# Substitutions in an antibody Fv against a Bacillus DUF3906 protein

The target is a DUF3906 family protein from Bacillus: MEKYPIEFTIISPNGEVYEPDIVYITANTPDAAIQQVENEIKNRMGKYYTYKVKISMQNEEEQLALF

The starting Fv (each chain numbered sequentially, with heavy and light residues prefixed H: and L:, and target residues unprefixed): VH: EVQLVESGGGLVQPGGSLRLSCAASGFTFSSSIMNWVRQAPGKGLEWVGEILSKAKGYTTHYAESVKGRFTISRDDSKNSLYLQMNSLKTEDTAVYYCARDVAPPPGPRTEEEIEAPWGQGTTVTVSS VL: DIVMTQTPLSLSVTPGQPASISCKSSQSYLEKFFSRFPNWVLQKPGQSPQRLIYEASKRDSGVPDRFSGSGSGTDFTLKISRVEAEDVGVYYCMQIVPHLTFGQGTKLEIK

The two are predicted to dock like this:
């Protein structure tokens, strides 16, 4: 299990895009970490909001090191 | 003006069934998420369940205490919300309210869209 | 599921004095989006509930300006600057996501 930096963006019902934020998620794979964040957003906000979720790419060299 | 009127309450024995209705007016019912909320005598407010709009596929969600026994439905042509209650227990005794969801900010919203009145409720008594 | 915890559960106030009711919701990294969701609802004796405050701090029509709401993250507060006899009842904080969720209620009485 490793910690993954997950970037998420919340999009309001009227299309307002909120400033992205980063959360660190412990999971077996990057895809599992993304799924955890997607599920939390869906469960808490999904009847009104949409989202975008991805691995944080603050540094391409750091991202490549994760693979 | 947004109005919600509950009806169909009454006295029923444990194990019985009852169907509640909520007549809605003053807003676009078909686009609204609707809820049932109850209050047992001397107790606080408790969410019972919700039904989403047509655009969201009429998806329903229920409190664990009523799941499998209660069914929420709606008829958008009649501006009506329903609660079918089966296998009633004494702990289901309460005043039942219907309630409209008001979408959270941000977004353009009319005065009608933010209105959230409560009706008088309808009383269900489950007693042997 | 989200839990809304109110404190105190009961308070007795001398008329004309201030009152403060706190509400705390479950922690989440989404907490900054929750700061604008809470409502405050009053149920006066023998009456149906009525909303006082929506979107954390906005008063409903006809609600006196002695009522104010505030909040940040998961911590929310309803304040009454000068309690009057008509303010007696049970106050509930309420979240609207994931679904309607209520605090336990705070019973306000006049001392």
């Amino acid at each position: 299990m490793e910690k993954y930096p997950i970037e998420f963006t919340i999009i309001s019902p009227n299309g307002e895009v909120y400033e992205p934020d980063i959360v660190y998620i412990t999971a077996n794979t990057p895809d599992a970490a993304i799924q955890q964040v997607e599920n939390e957003i869906k469960n808490r906000m999904g009847k009104y909001y949409t989202y975008k979720v991805k691995i944080s790419m603050q540094n391409e060299e750091e991202q490549l090191a994760l693979f | 003006e947004v109005q919600l009127v509950e009806s169909g309450g009454g006295l029923v024995q444990p194990g019985g069934s009852l169907r509640l209705s909520c007549a809605a007016s003053g807003f676009t019912f078909s686009s609204s998420i609707m809820n049932w909320v109850r209050q047992a005598p001397g107790k606080g407010l408790e969410w019972v369940g919700e039904i989403l709009s047509k655009a969201k596929g009429y998806t329903t969600h229920y409190a664990e205490s009523v799941k499998g026994r209660f069914t929420i439905s709606r008829d958008d042509s009649k501006n009506s919300l329903y609660l079918q209650m089966n296998s009633l227990k004494t702990e289901d005794t309460a005043v039942y309210y219907c309630a409209r969801d008001v979408a959270p900010p941000p977004g353009p919203r009319t005065e009608e869209e933010i209105e959230a009145p409560w009706g008088q409720g309808t009383t269900v008594t489950v007693s042997s | 599921d989200i839990v809304m915890t109110q404190t105190p559960l009961s308070l007795s106030v001398t008329p004309g004095q201030p009152a403060s009711i706190s509400c705390k919701s479950s922690q989440s990294y989404l907490e900054k989006f929750f700061s604008r969701f809470p409502n405050w609802v009053l149920q006066k004796p023998g009456q149906s509930p009525q909303r006082l405050i929506y979107e954390a701090s906005k008063r409903d029509s006809g609600v006196p300006d002695r009522f104010s709401g505030s909040g940040s993250g998961t911590d929310f507060t309803l304040k009454i600057s000068r309690v009057e006899a008509e303010d007696v009842g049970v106050y509930y904080c309420m979240q609207i996501v994931p679904h309607l969720t209520f605090g336990q209620g705070t019973k306000l009485e006049i001392k």

All structures and binding outcomes here are computed predictions, not measurements.

Mutant 1. Problem: H:Ile33 rests against the target's Lys47 and Tyr48, and L:Ser28 hydrogen-bonds to Glu40. Is H:I33E/L:S28Y predicted to bind more tightly than the starting Fv? Solution: No, predicted binding is weaker, so the start remains the working design. The mutant cannot be placed reliably on the target. A charge at a packing position or a bulky ring in place of a small hydroxyl could each be responsible.

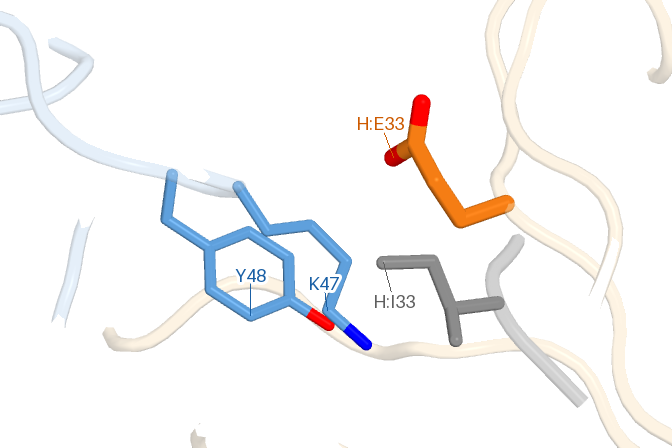
H:I33E beside Lys47 and Tyr48, with the old side chain in gray, the new one in orange and target residues in blue. Dashes in these pictures mark polar contacts in a single prediction; only those that persist from model to model count as bonds in the text.

Mutant 2. Problem: L:Tyr29 touches Phe8, Val23, Val37 and Glu40. Does L:Y29L count as stronger, weaker or unchanged? Solution: Predicted binding is about unchanged, and the working design keeps tyrosine. Leucine lies against the helix at Gln36 and Glu40. Nearby, L:Ser28 gains a hydrogen bond to Arg44, while L:Leu30 trades Arg44 and Met45 for Val23, so gains and losses may cancel.

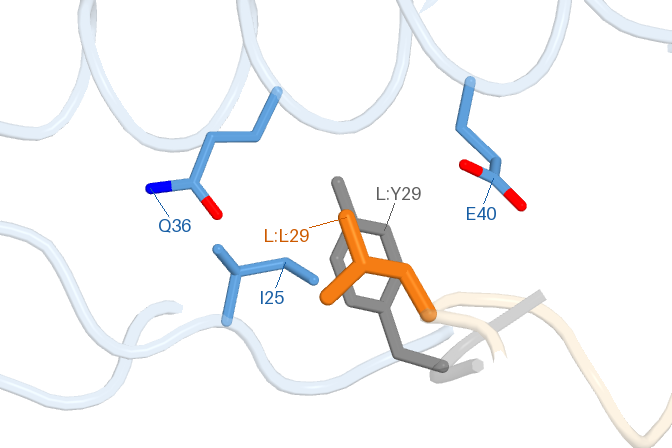
L:Y29L near Ile25, Gln36 and Glu40, with the old binder overlaid on the new pose.

Mutant 3. Problem: L:Leu30 sits among Phe8, Glu40, Ile41, Arg44 and Met45, and L:Phe34 leans on Arg44. Would L:L30H/L:F34Q be a gain or a loss? Solution: A predicted loss, and the pair is dropped. There is no trustworthy pose to inspect. Both substitutions make nonpolar side chains polar, which plausibly suits this largely hydrophobic patch poorly.

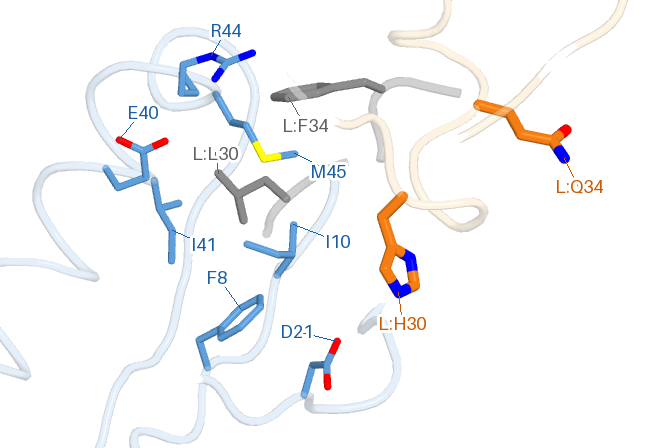
L:L30H/L:F34Q overlaid on the earlier pose, near Phe8, Ile41, Arg44 and Met45.

Mutant 4. Problem: H:Ala103 touches Tyr48, and L:Leu30 fits between Phe8 and the helix. What happens to binding in H:A103M/L:L30R? Solution: It is predicted to fall, and neither substitution is kept. The new contacts are uncertain. Burying arginine's charge near Phe8 and Ile41 is a likely cost, although the methionine may also contribute.

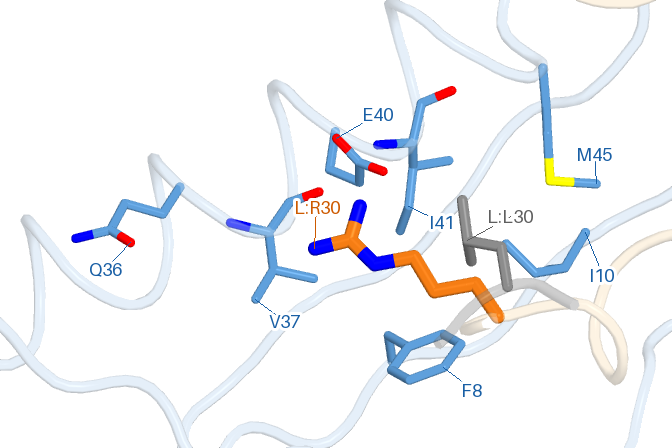
L:L30R overlaid on the earlier pose, near Phe8, Val37, Glu40 and Ile41.

Mutant 5. Problem: The backbone of H:Pro105 hydrogen-bonds to Tyr49, and L:Phe34 contacts Arg44. Does H:P105S/L:F34L bind more tightly in the prediction? Solution: Yes, by a large margin, and it becomes the working design. The backbone of H:Ser105 now bonds to Tyr18, and that of H:Pro104 to Tyr18 and Tyr49, although H:Pro104 gives up its packing with Tyr48 and Tyr49. L:Leu34 reaches both Arg44 and Met45. Serine may let CDR-H3 settle into a better hydrogen-bonding shape, but this mutant alone cannot divide the credit.

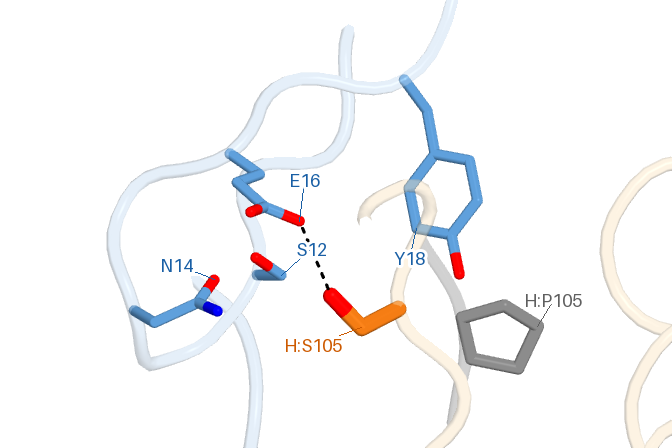
H:P105S near Ser12, Asn14, Glu16 and Tyr18, with the old binder overlaid on the new pose.

Mutant 6. Problem: H:Asp101 forms a salt bridge with Lys47 and a hydrogen bond with Tyr48, while L:Phe33 nestles against Phe8, Ile10, Tyr18 and Met45. Is H:D101S/L:F33Y a stronger binder, a weaker one or no different? Solution: A far weaker one in the prediction, so it is set aside. No dependable pose emerges. Serine cannot form the salt bridge, and tyrosine brings a hydroxyl into mostly nonpolar surroundings, so either could hurt.

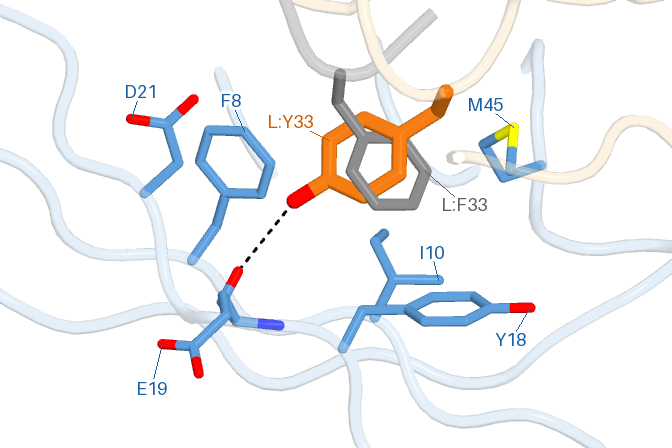
L:F33Y among Phe8, Ile10, Tyr18, Asp21 and Met45.

Mutant 7. Problem: H:Gly107 only grazes Glu16. Would H:G107Q help or hurt binding? Solution: It is predicted to hurt, and glycine stays. Glutamine does lie against Glu16, so the contacts do not explain the loss. The loop may need the backbone freedom of glycine.

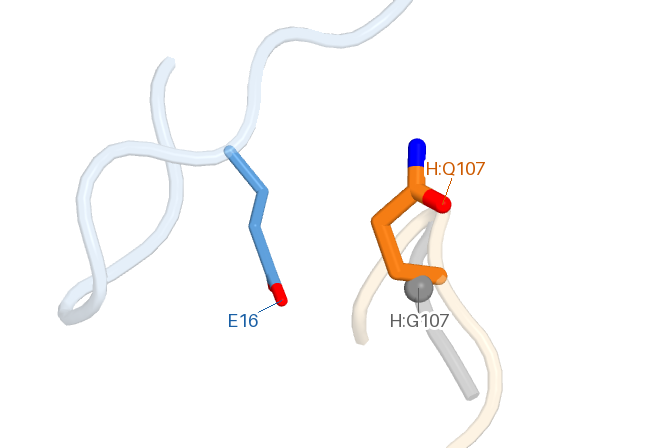
H:G107Q beside Glu16.

Mutant 8. Problem: H:Ala103 offers Tyr48 only a methyl side chain. What happens to binding with H:A103L? Solution: Predicted binding goes up, and leucine joins the working design. It touches both Tyr48 and Tyr49, while H:Leu52 gains contact with Tyr48 and H:His61 with Lys47. Fuller nonpolar cover of the tyrosines seems to outweigh the loss of H:Asp101's salt bridge and hydrogen bond.

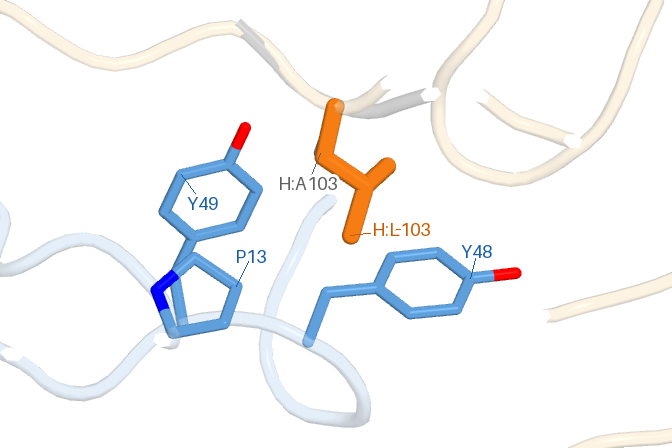
H:A103L near Pro13, Tyr48 and Tyr49.

Mutant 9. Problem: H:Pro104 hydrogen-bonds through its backbone to Tyr18 and Tyr49. Does H:P104G bind more tightly than the working design? Solution: No, computed binding is far weaker, and proline is retained. The pose is too uncertain to read. Glycine could make the same backbone bonds, which suggests that proline's rigid ring matters by holding the backbone in position.

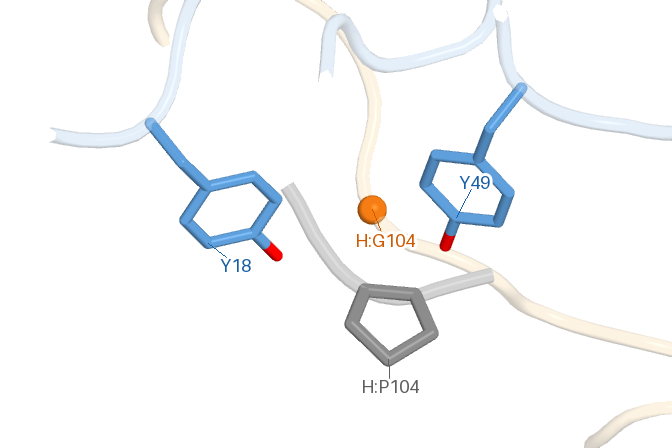
H:P104G overlaid on the earlier pose, beside Tyr18 and Tyr49.

Mutant 10. Problem: L:Tyr29 now contacts Ile25, Gln36 and Glu40, with a hydrogen bond to Gln36. Where does L:Y29I belong: stronger, weaker or no change? Solution: Stronger, according to the prediction, and it is carried forward. Isoleucine keeps Ile25 and Glu40 and exchanges Gln36 for the nonpolar Val37. Branching close to the backbone may fit this spot well. Leucine brought no gain here, although it was tried in an earlier background.

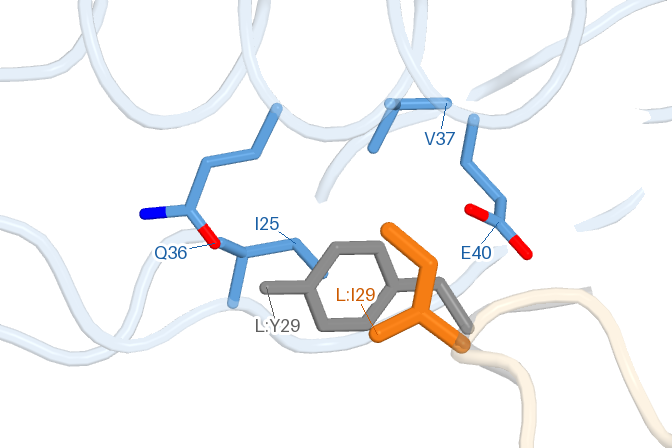
L:Y29I among Ile25, Gln36, Val37 and Glu40.

Mutant 11. Problem: H:Leu103 covers Tyr48 and Tyr49. Would H:L103V be a gain or a loss? Solution: Neither, as modelled binding is about the same, and leucine stays. Valine holds both tyrosines and adds Pro13. H:Asp101 recovers its hydrogen bond to Tyr48, while H:Leu52 loses touch with that residue. Either branched side chain appears big enough for the job.

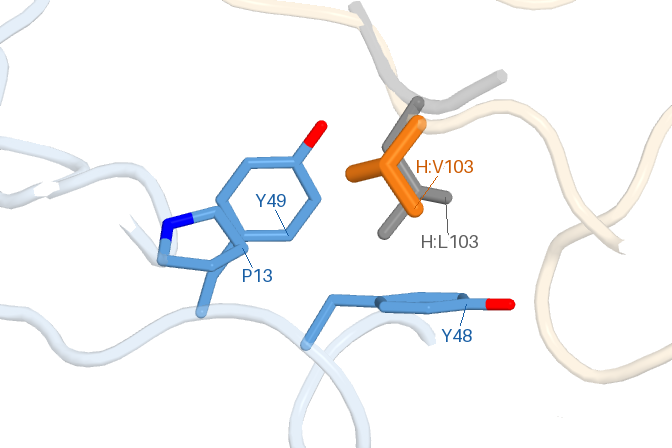
H:L103V near Pro13, Tyr48 and Tyr49.

Mutant 12. Problem: L:Leu30 now rests on Phe8, Glu40 and Ile41. What does L:L30F do to binding? Solution: Binding is expected to drop, so the working design is unchanged. The ring adds Val37 and Met45, but L:Ser28 loses its bond to Glu40, and L:Ile29 loses Ile25 and Val37. The larger residue probably gains its contacts by displacing its neighbours.

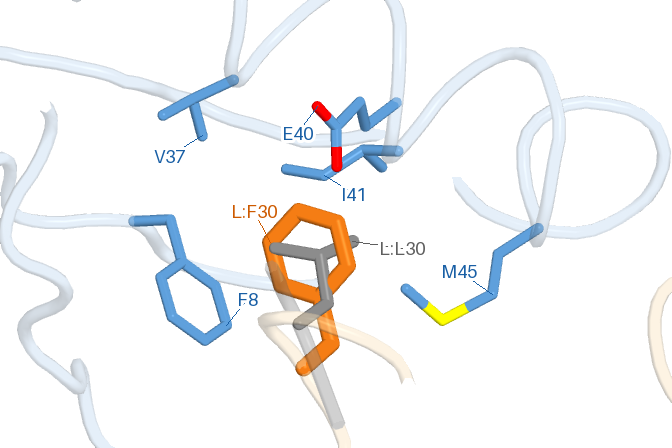
L:L30F among Phe8, Val37, Glu40, Ile41 and Met45.

Mutant 13. Problem: H:Ser105 now hydrogen-bonds to Ser12 and Glu16, and through its backbone to Tyr18. Does the reversion H:S105P bind more tightly? Solution: No, predicted binding is much weaker, and serine stays. Proline only brushes Glu16 and Tyr18, and the backbone bonds from H:Pro104 to Tyr49 and H:Gly107 to Glu16 disappear. Proline has neither a hydroxyl nor a backbone NH, which likely undoes this network. The single substitution supports a major role for serine in mutant 5.

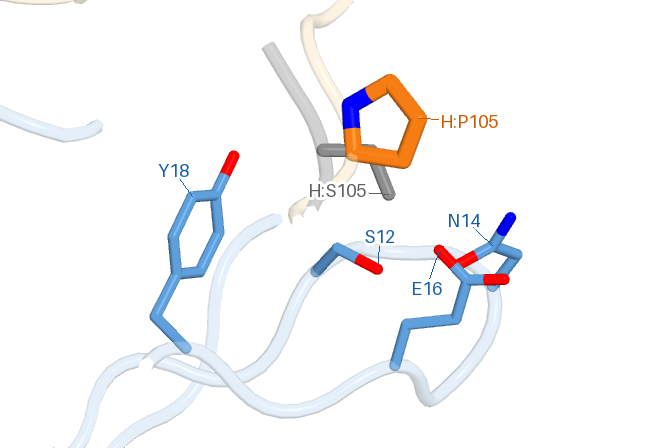
H:S105P near Ser12, Asn14, Glu16 and Tyr18.

Mutant 14. Problem: H:Pro106 lies along Glu16, Val17 and Tyr18. Is H:P106L stronger, weaker or unchanged? Solution: It is predicted to be weaker and is not kept. Leucine gains a backbone bond to Glu16 but loses Val17. H:Ser105 also loses its bonds to Ser12 and Tyr18, and H:Pro104 its bond to Tyr49. Proline probably braces the loop for these neighbours.

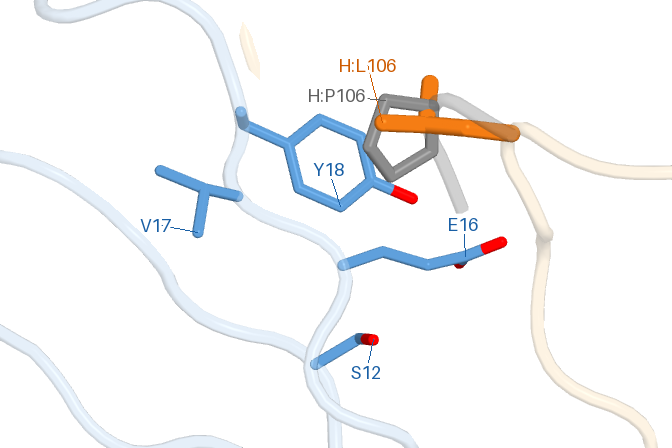
H:P106L beside Ser12, Glu16, Val17 and Tyr18.

Mutant 15. Problem: L:Leu34 contacts Arg44 and Met45. Would L:L34T be a gain or a loss? Solution: A predicted loss, so leucine remains. Threonine keeps Arg44 but no longer reaches Met45, and is probably too short and polar for this site.

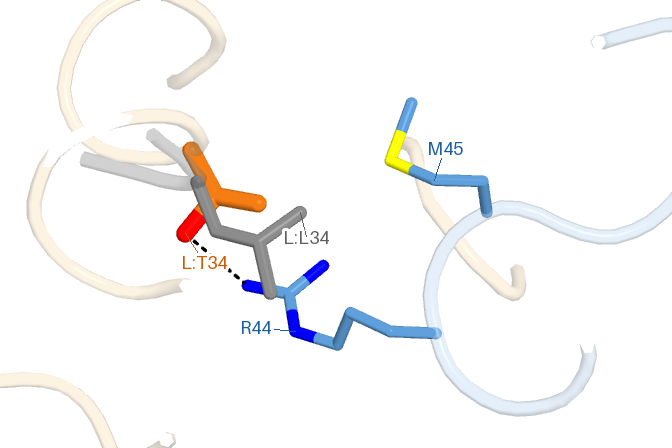
L:L34T beside Arg44 and Met45.

The best design overall is mutant 10, which carries H:A103L/H:P105S/L:Y29I/L:F34L. Its interface is modelled with confidence, and it is predicted to bind far better than the start.

Its sequence: VH: EVQLVESGGGLVQPGGSLRLSCAASGFTFSSSIMNWVRQAPGKGLEWVGEILSKAKGYTTHYAESVKGRFTISRDDSKNSLYLQMNSLKTEDTAVYYCARDVLPSPGPRTEEEIEAPWGQGTTVTVSS VL: DIVMTQTPLSLSVTPGQPASISCKSSQSILEKFLSRFPNWVLQKPGQSPQRLIYEASKRDSGVPDRFSGSGSGTDFTLKISRVEAEDVGVYYCMQIVPHLTFGQGTKLEIK

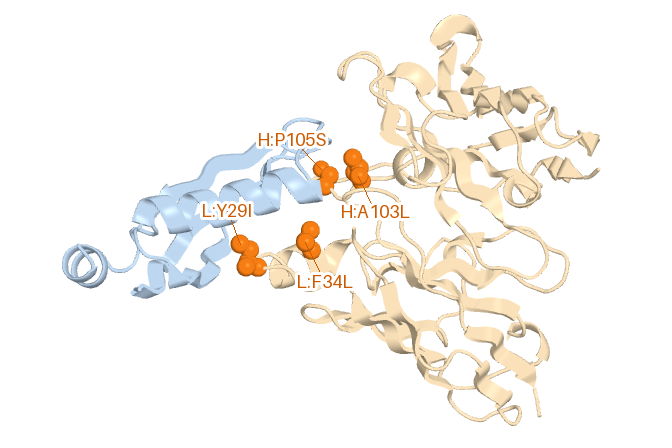
The final complex, with the target in pale blue, the binder in pale orange and side chains that differ from the start as orange spheres.

What does this target want from a binder? In CDR-H3, the predictions favor a loop shaped to hydrogen-bond with Ser12, Glu16, Tyr18 and Tyr49. That means a small polar H:Ser105 between the rigid H:Pro104 and H:Pro106, followed by H:Gly107. At H:103, they favor leucine or valine to cover Tyr48 and Tyr49.

In CDR-L1, they favor medium-sized aliphatic side chains: L:Ile29 against Ile25 and Val37, L:Leu30 against Phe8 and Ile41, and L:Leu34 against Arg44 and Met45. The best design also retains L:Phe33 on the hydrophobic patch, the hydrogen bond from L:Ser28 to Glu40, and salt bridges from H:Glu50 to Lys47 and L:Lys32 to Asp21, although none of these was tested alone.

The predictions argue against proline at H:105, loosening either flanking proline position, glutamine at H:107, extra bulk at L:30 and a short polar residue at L:34. Paired substitutions suggest, less firmly, keeping charged and polar groups away from L:30 and L:33.